The surface covered by this nanobody lay on a glutaredoxin domain-containing protein from Chloroflexota. It was largely helical, mixing charged side chains with aliphatic ones and a tryptophan near the end of the chain.

Here is the target: MPLTLVMINRTSGCPQSTLARRILDDLGVDYVEQHYDVDPAVRERLLRWTGFLSIPTLYVADGDPAQPISPPEPITPGTSPRGIDRGSMLTEPSTDQLLAWLRKHGLTRASEWVLG

And here is the starting nanobody: QVQLVESGGGLVQAGGSLRLSCAASGRTDSIAAMGWFRQAPGKEREFVAAIYLLIGETYYADSVKGRFTISRDNAKNTVYLQMNSLKPEDTAVYYCAARLRTPGDRGGKRRFAYWGQGTQVTVSS

The two are predicted to dock like this:
């Protein structure tokens, strides 16, 4: 089944979400964005998964974009999920954390440089 | 809307080194990656090296791995190709190229859309 990368964000940007989007766009990684400030179901899932409204939150899905391919690894309630590789899910990553996580899930595809 | 200017080519003996530079101007904020291609007489243009400007990830053709190094200076919008242990088969016109960012929610292909005029590298035996 084809994997889908989902990024939960908000429509009014923030620096960390802008950087994550730019990295994905530079790499040519396909993804869909969901916005917690527009969609109440997205907001509810974000709060349930992270304990906060922490963005960007990225996860891998394989059919239903509302469902990660596996439950994110638990974290202690009330502690920050920032930068923690939770398997299917990653919240507020650094550039290096994002790149490593994308490679782990095979989302950066082997780079074949094509003349246009 | 993006202009690329190469420099640093020339004549060098086998085993020698050269450093190529490529300065970008214009809408440089839209560039995702820059790279180098080369074309020897009678041959097709071939990939040499590329770098993603934001993240610094690099890629090399097998024929140059371990001998060539690509780097960038984002403050100057410039990429460099350090070429060491040069061989006569490295003789070619070297072209700088730039690829634009492709938004992920719209899809797209990775291709180099902008090209410099090329700089000659000649490696003598």
């Amino acid at each position: 089944m084809p994997l889908t990368l989902v990024m939960i964000n908000r429509t009014s940007g923030c620096p960390q979400s802008t950087l994550a989007r730019r990295i994905l766009d530079d790499l040519g990684v396909d993804y869909v964005e969901q916005h917690y400030d527009v969609d109440p179901a997205v907001r509810e899932r974000l709060l349930r998964w992270t304990g906060f409204l922490s963005i960007p939150t990225l996860y891998v899905a394989d059919g239903d974009p509302a469902q990660p391919i596996s439950p994110p690894e638990p974290i202690t309630p009330g502690t920050s999920p920032r930068g923690i590789d939770r398997g299917s899910m990653l919240t507020e990553p650094s550039t290096d954390q994002l790149l490593a996580w994308l490679r782990k899930h095979g989302l950066t595809r082997a780079s074949e440089w094509v003349l246009g | 809307q993006v202009q690329l200017v190469e420099s640093g080519g020339g004549l060098v003996q086998a085993g020698g080194s050269l450093r190529l530079s490529c300065a970008a101007s214009g809408r440089t904020d839209s560039i995702a990656a820059m790279g180098w291609f080369r074309q020897a007489p009678g041959k097709e243009r071939e990939f040499v090296a590329a770098i993603y400007l934001l993240i610094g990830e690099t890629y090399y053709a097998d024929s140059v791995k371990g001998r060539f190094t690509i780097s960038r200076d984002n403050a100057k919008n410039t990429v460099y190709l350090q070429m060491n242990s040069l061989k006569p088969e490295d003789t070619a016109v070297y072209y700088c190229a730039a690829r634009l960012r492709t938004p992920g929610d719209r899809g797209g292909k990775r291709r180099f859309a902008y090209w410099g005029q090329g700089t000659q590298v000649t490696v003598s035996s």

Every structure was computed, and every binding outcome was inferred from those models rather than measured. Numbering runs sequentially along each chain, not by an antibody scheme.

At the start, binder A33, F47, A50, Y52, Y59, R99 and F112 gathered around target W113. In CDR2, I55 rested on target I23 and L99, and E57 paired with target R103, while R101 in CDR3 paired with target D26. Each step mutated the best binder so far, which I'll call the baseline.

In the first step, I55V/P103Q was predicted to be detrimental to binding. The variant could not be placed reliably, so we have only the old contacts. Binder P103 had merely grazed target D25, whereas I55 had lain against target I23 and L99. Valine, a carbon smaller, may have filled that hydrophobic patch less well.

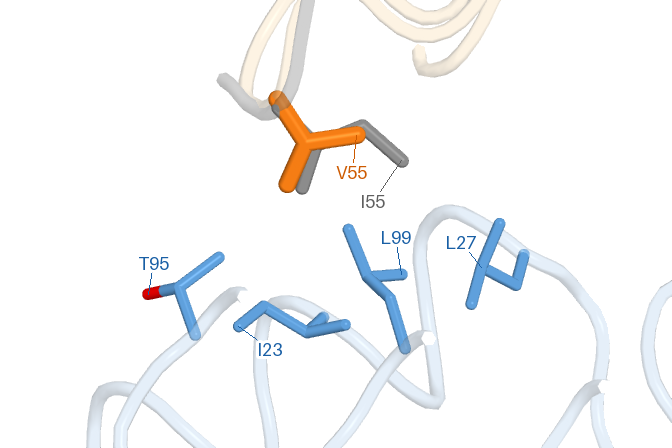
Binder I55V, with the old side chain gray, the new one orange, and target I23, L27, T95 and L99 blue. The close-ups each come from a single predicted structure, whose polar contacts are dashed; the text follows the consensus of the predictions, so the two can differ.

The modelled interaction of the next variant, I55T/R111I, lost a great deal of strength against the baseline, and its position was again uncertain. Threonine would bring a hydroxyl to the same greasy patch, a plausible cost, although binder R111 had also touched target G116.

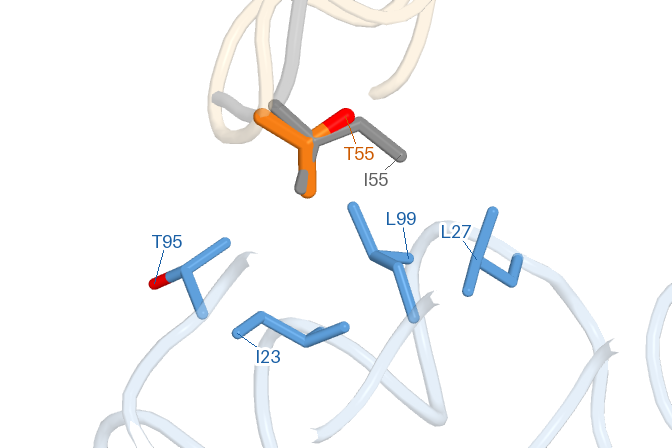
Binder I55T beside target I23, L27, T95 and L99.

With L54F/R111E on the binder, predicted binding went up. Binder L54 had touched target R22; the larger phenylalanine kept that contact and reached target L19, while binder E57 picked up target L99. Position 111 stayed against target G116 despite its reversed charge. The ring's reach seems the likelier explanation, though neither mutation was tried alone. Both entered the baseline.

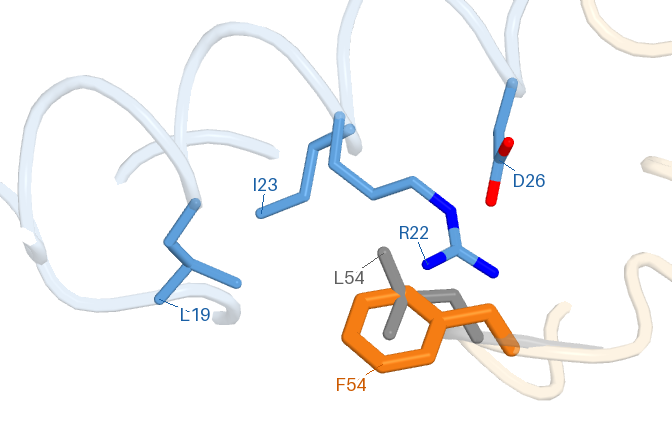
Binder L54F with target L19, R22, I23 and D26.

Once A33P/D105T was made, the computed interaction was strengthened, and this pair was carried forward too. The partners did not change: binder position 33 still met target W113, and position 105 still met target Y31. Perhaps proline stiffened CDR1, or removing the aspartate eased repulsion from target E33.

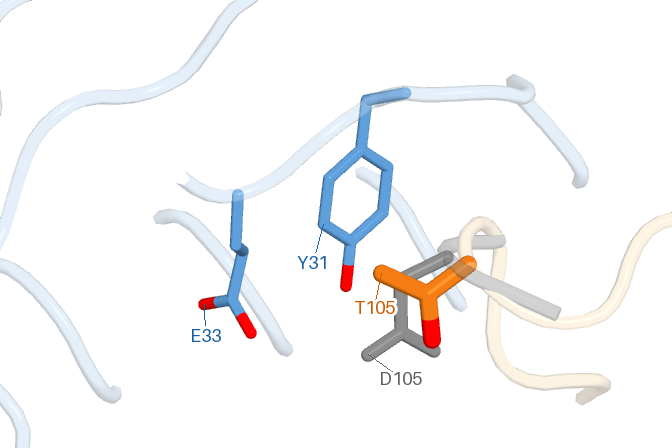
Binder D105T near target Y31 and E33.

Applied to this baseline, L100E/R110S was predicted to be highly detrimental. Binder R110 had formed a salt bridge with target D30 and a hydrogen bond to the backbone of target G28, and here serine found no lasting partner. Binder position 100 had none before or after, but replacing leucine with a charge could have disturbed CDR3 itself, so the lost bridge need not have been the cause.

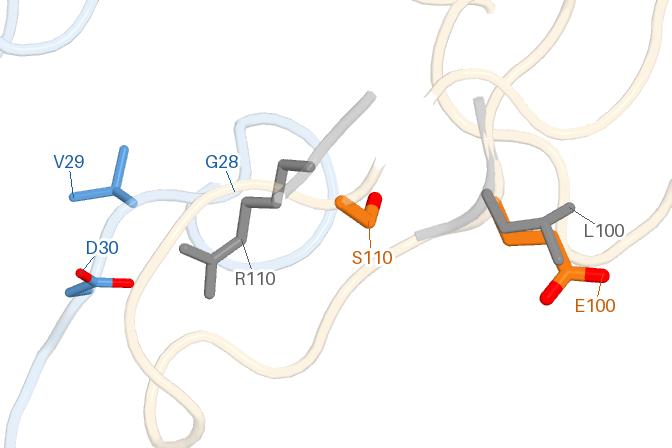
Binder R110S and L100E with target G28, V29 and D30.

The P33A/T105G variant lost predicted strength against the baseline. Alanine still reached target W113, but glycine only brushed target Y31, and the backbone hydrogen bond between that tyrosine and binder G104 disappeared. Both mutations allowed more backbone freedom, which may have loosened the loops.

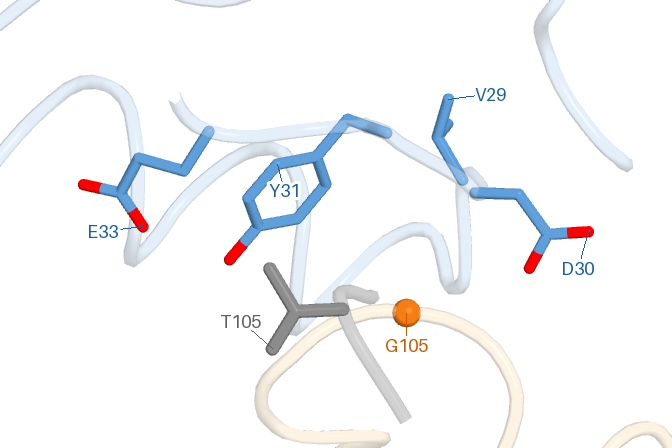
Binder T105G beside target V29, D30, Y31 and E33.

R101N/F112L came next, and computed binding went down. Asparagine traded the salt bridge with target D26 for a hydrogen bond, and leucine lost the phenylalanine's hold on target W113. The binder shifted, taking its Y52 and Y59 off that tryptophan as well. Either mutation could have been responsible.

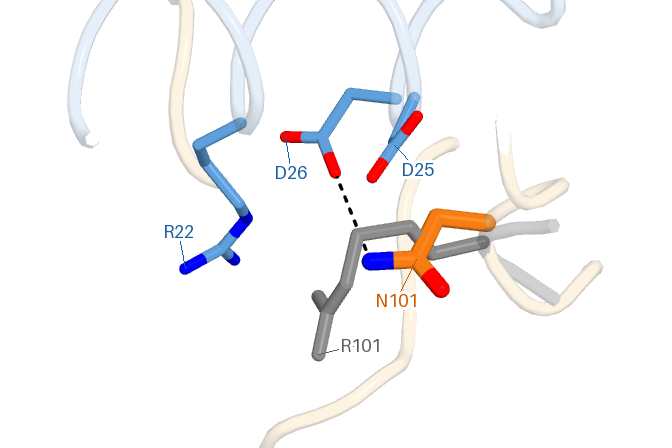
Binder R101N with target R22, D25 and D26.

Once R101N/G107D was made, the modelled interaction was badly undermined. The salt bridge to target D26 went again, and binder G104 and T105 let go of target Y31. The new aspartate sat at the edge of target D30, where like charges may have added to the cost.

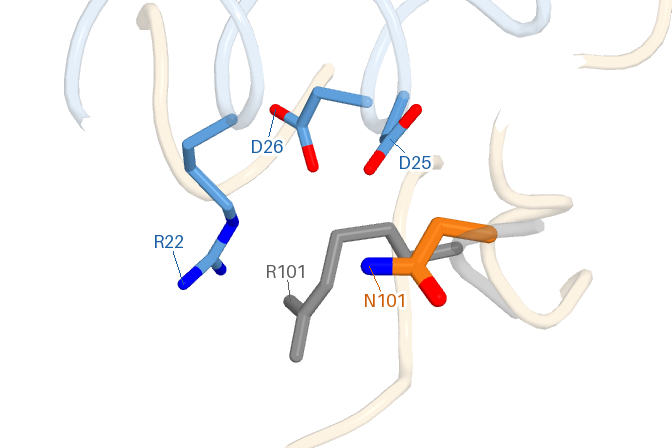
Target R22, D25 and D26 around binder R101N.

F54V/G107Q was predicted to be very harmful to binding, and it yielded no trustworthy arrangement of the complex. Valine probably could not span target L19 and R22 as the ring had. Glutamine also added bulk where binder G107 had skimmed target D30.

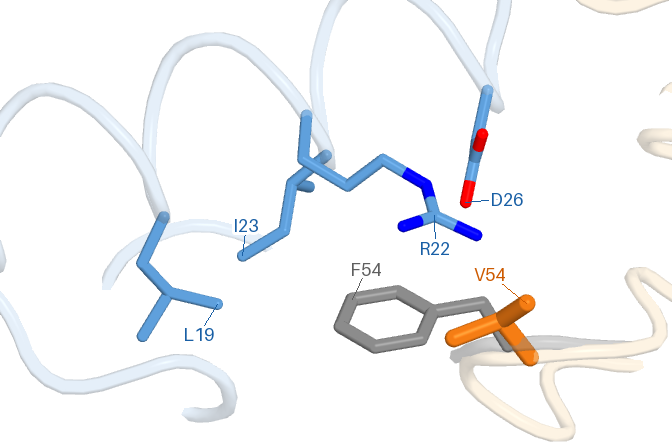
Binder F54V with target L19, R22, I23 and D26.

The interaction computed for F54Q/I55V fell far below the baseline in strength, with no reliable placement. These binder neighbours had together covered target L19, R22, I23, L27 and L99. Making one polar and the other smaller presumably gave up much of that hydrophobic packing.

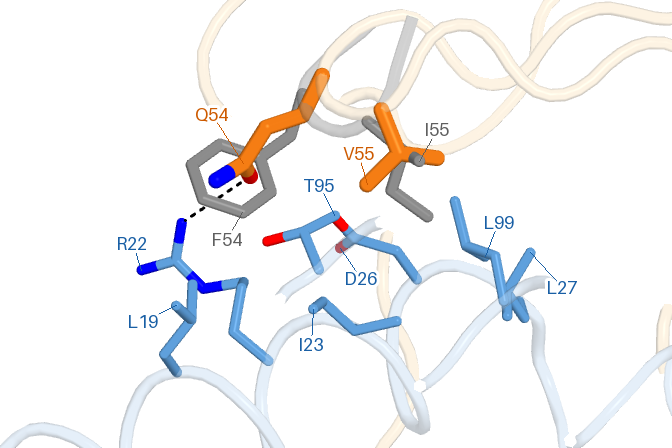
Binder F54Q and I55V among target L19, R22, I23, L27 and L99.

With R106N/R110S, predicted binding rose. Binder position 106 had no persistent target contact either way. Serine 110 gave up the arginine's links to target G28 and D30, but now lay against target R109 and hydrogen-bonded to target E112 and, through backbone, to target W113. Binder G108 added a backbone hydrogen bond to target R109.

Shedding positive charge may have let CDR3 approach that arginine. The same serine had found no partner alongside L100E, so its value apparently depended on the rest of the loop. This pair joined the baseline.

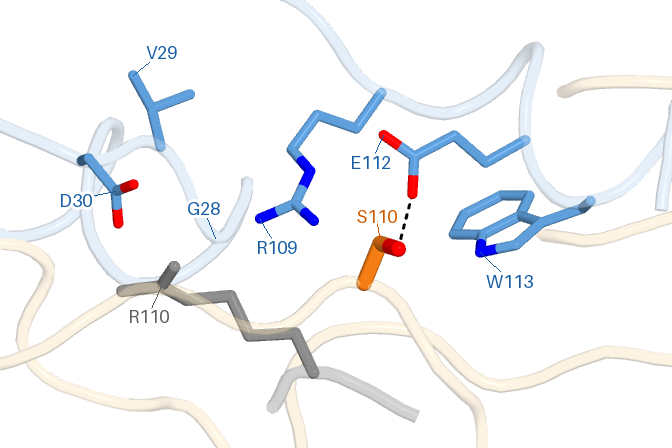
Binder R110S with target G28, D30, R109, E112 and W113.

After F54G/G104S, the predicted interaction was severely weakened, and the binding geometry was left unresolved. Glycine removed the whole side chain facing target L19 and R22. Serine may also have strained the turn where binder G104 had made backbone hydrogen bonds to target D25 and Y31.

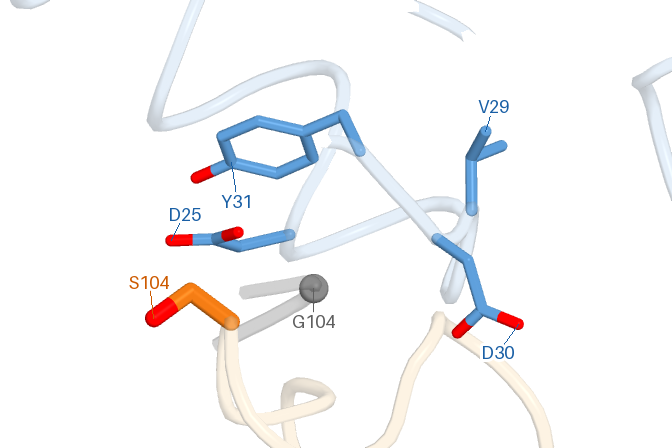
Binder G104S laid onto the earlier design's pose, with target D25, V29, D30 and Y31.

Applied to the same baseline, P33G/F54Y was predicted to be strongly detrimental. Tyrosine kept the contacts with target L19 and R22, but glycine scarcely reached target W113. The binder moved, and although its R99 gained contacts with target E112 and W113, CDR3 lost hydrogen bonds to target D26, D30 and R109. Losing the proline may have driven this, but the added hydroxyl cannot be excluded.

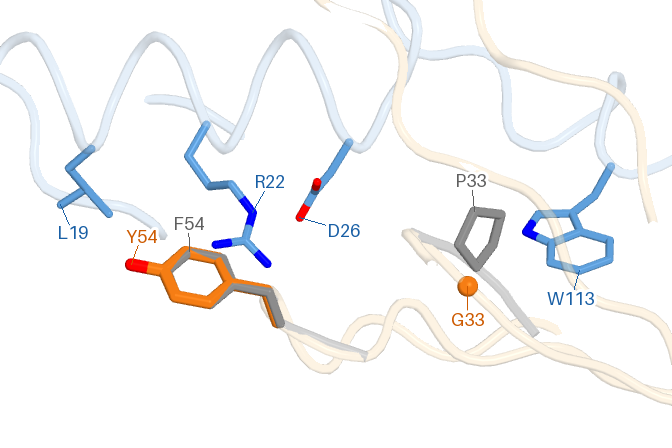
Binder F54Y and P33G with target L19, R22, D26 and W113.

The A50S/F54L variant lost much of the baseline's expected strength and could not be positioned with confidence. Serine introduced a polar group where alanine had met target W113. Leucine restored the starting residue, which had not reached target L19.

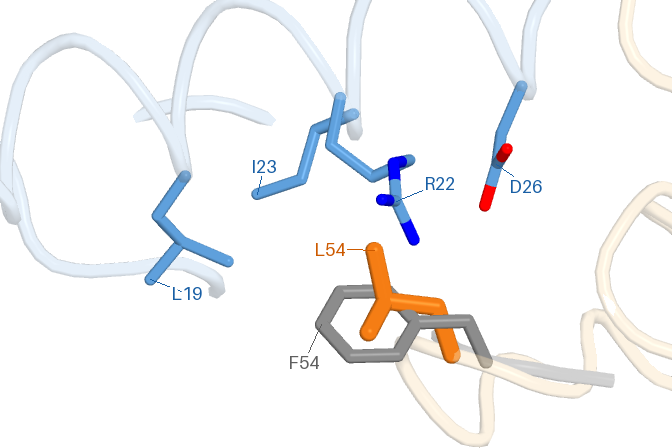
Binder F54L beside target L19, R22, I23 and D26.

With F54L/S110G on the binder, computed binding dropped sharply. Leucine touched target R22 and D26 but missed L19, while glycine lost the serine's contacts with target R109, E112 and W113. Binder T105 and G108 also released target Y31 and D30, respectively, suggesting damage to both CDR2 and CDR3.

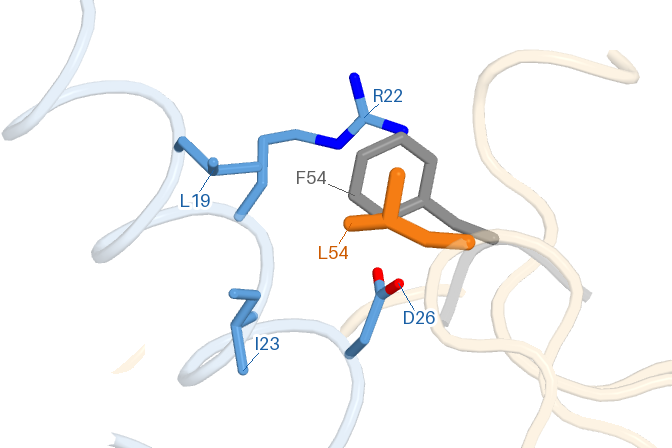
Target L19, R22, I23 and D26 around binder F54L.

Once Y52F/K109Q was made, the modelled interaction was greatly undermined. Phenylalanine retained the tyrosine's contacts with target D26, L27 and W113, and binder K109 had hardly touched the target, so the local contacts explain little. Elsewhere, binder I55 left target I23, and binder G104 and S110 lost hydrogen bonds to target Y31 and E112. The hydroxyl or the lysine may have helped hold the loops in place.

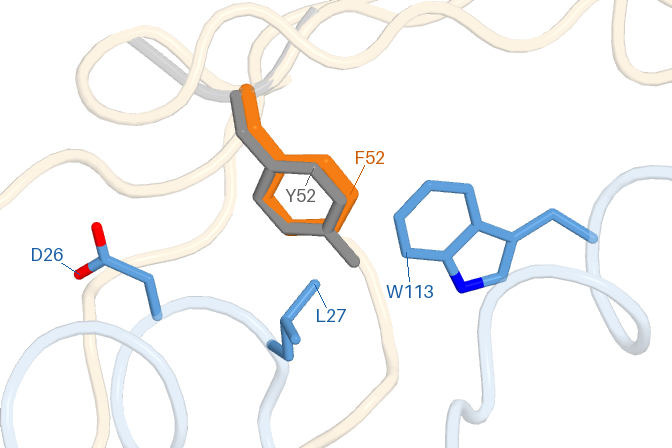
Binder Y52F with target D26, L27 and W113.

The best design was therefore the one from step eleven, carrying A33P/L54F/D105T/R106N/R110S/R111E. It was predicted to bind far better than the start, with a confidently modelled interface.

Here is its sequence: QVQLVESGGGLVQAGGSLRLSCAASGRTDSIAPMGWFRQAPGKEREFVAAIYLFIGETYYADSVKGRFTISRDNAKNTVYLQMNSLKPEDTAVYYCAARLRTPGTNGGKSEFAYWGQGTQVTVSS

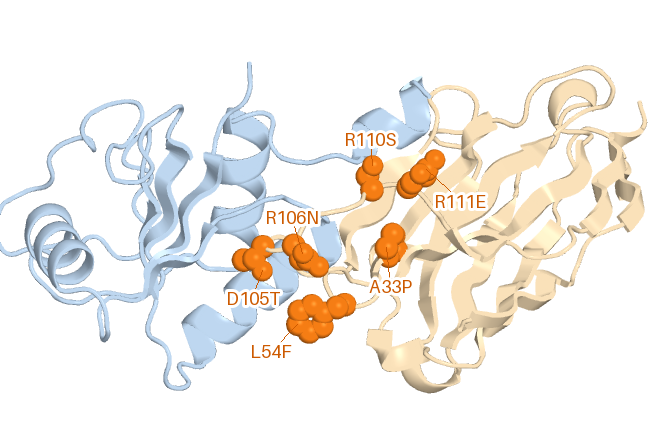
The final complex, with the target pale blue, the binder pale orange, and side chains that differ from the start as orange spheres.

So what did this target want from a binder? The predictions favored a nonpolar, largely aromatic enclosure for target W113, built from binder P33, F47, A50, Y52, Y59 and F112. They favored phenylalanine at binder position 54, reaching target L19, and isoleucine at 55, covering target I23, L27 and L99. Around this packing, the preferred model had salt bridges from binder E57 to target R103 and from binder R101 to target D26. In CDR3, small residues served well: G104 and T105 at target Y31, and G108 and S110 at target R109, with the serine also bonding to target E112 and W113.

The predictions disfavored variants with smaller or more polar side chains at binder positions 54 and 55, a weakened tryptophan enclosure, no arginine at 101, new acids at 100 or 107, or glycine at 33, 105 or 110. Because every mutation came with a partner, these preferences remain inferences, firmest where several steps agreed.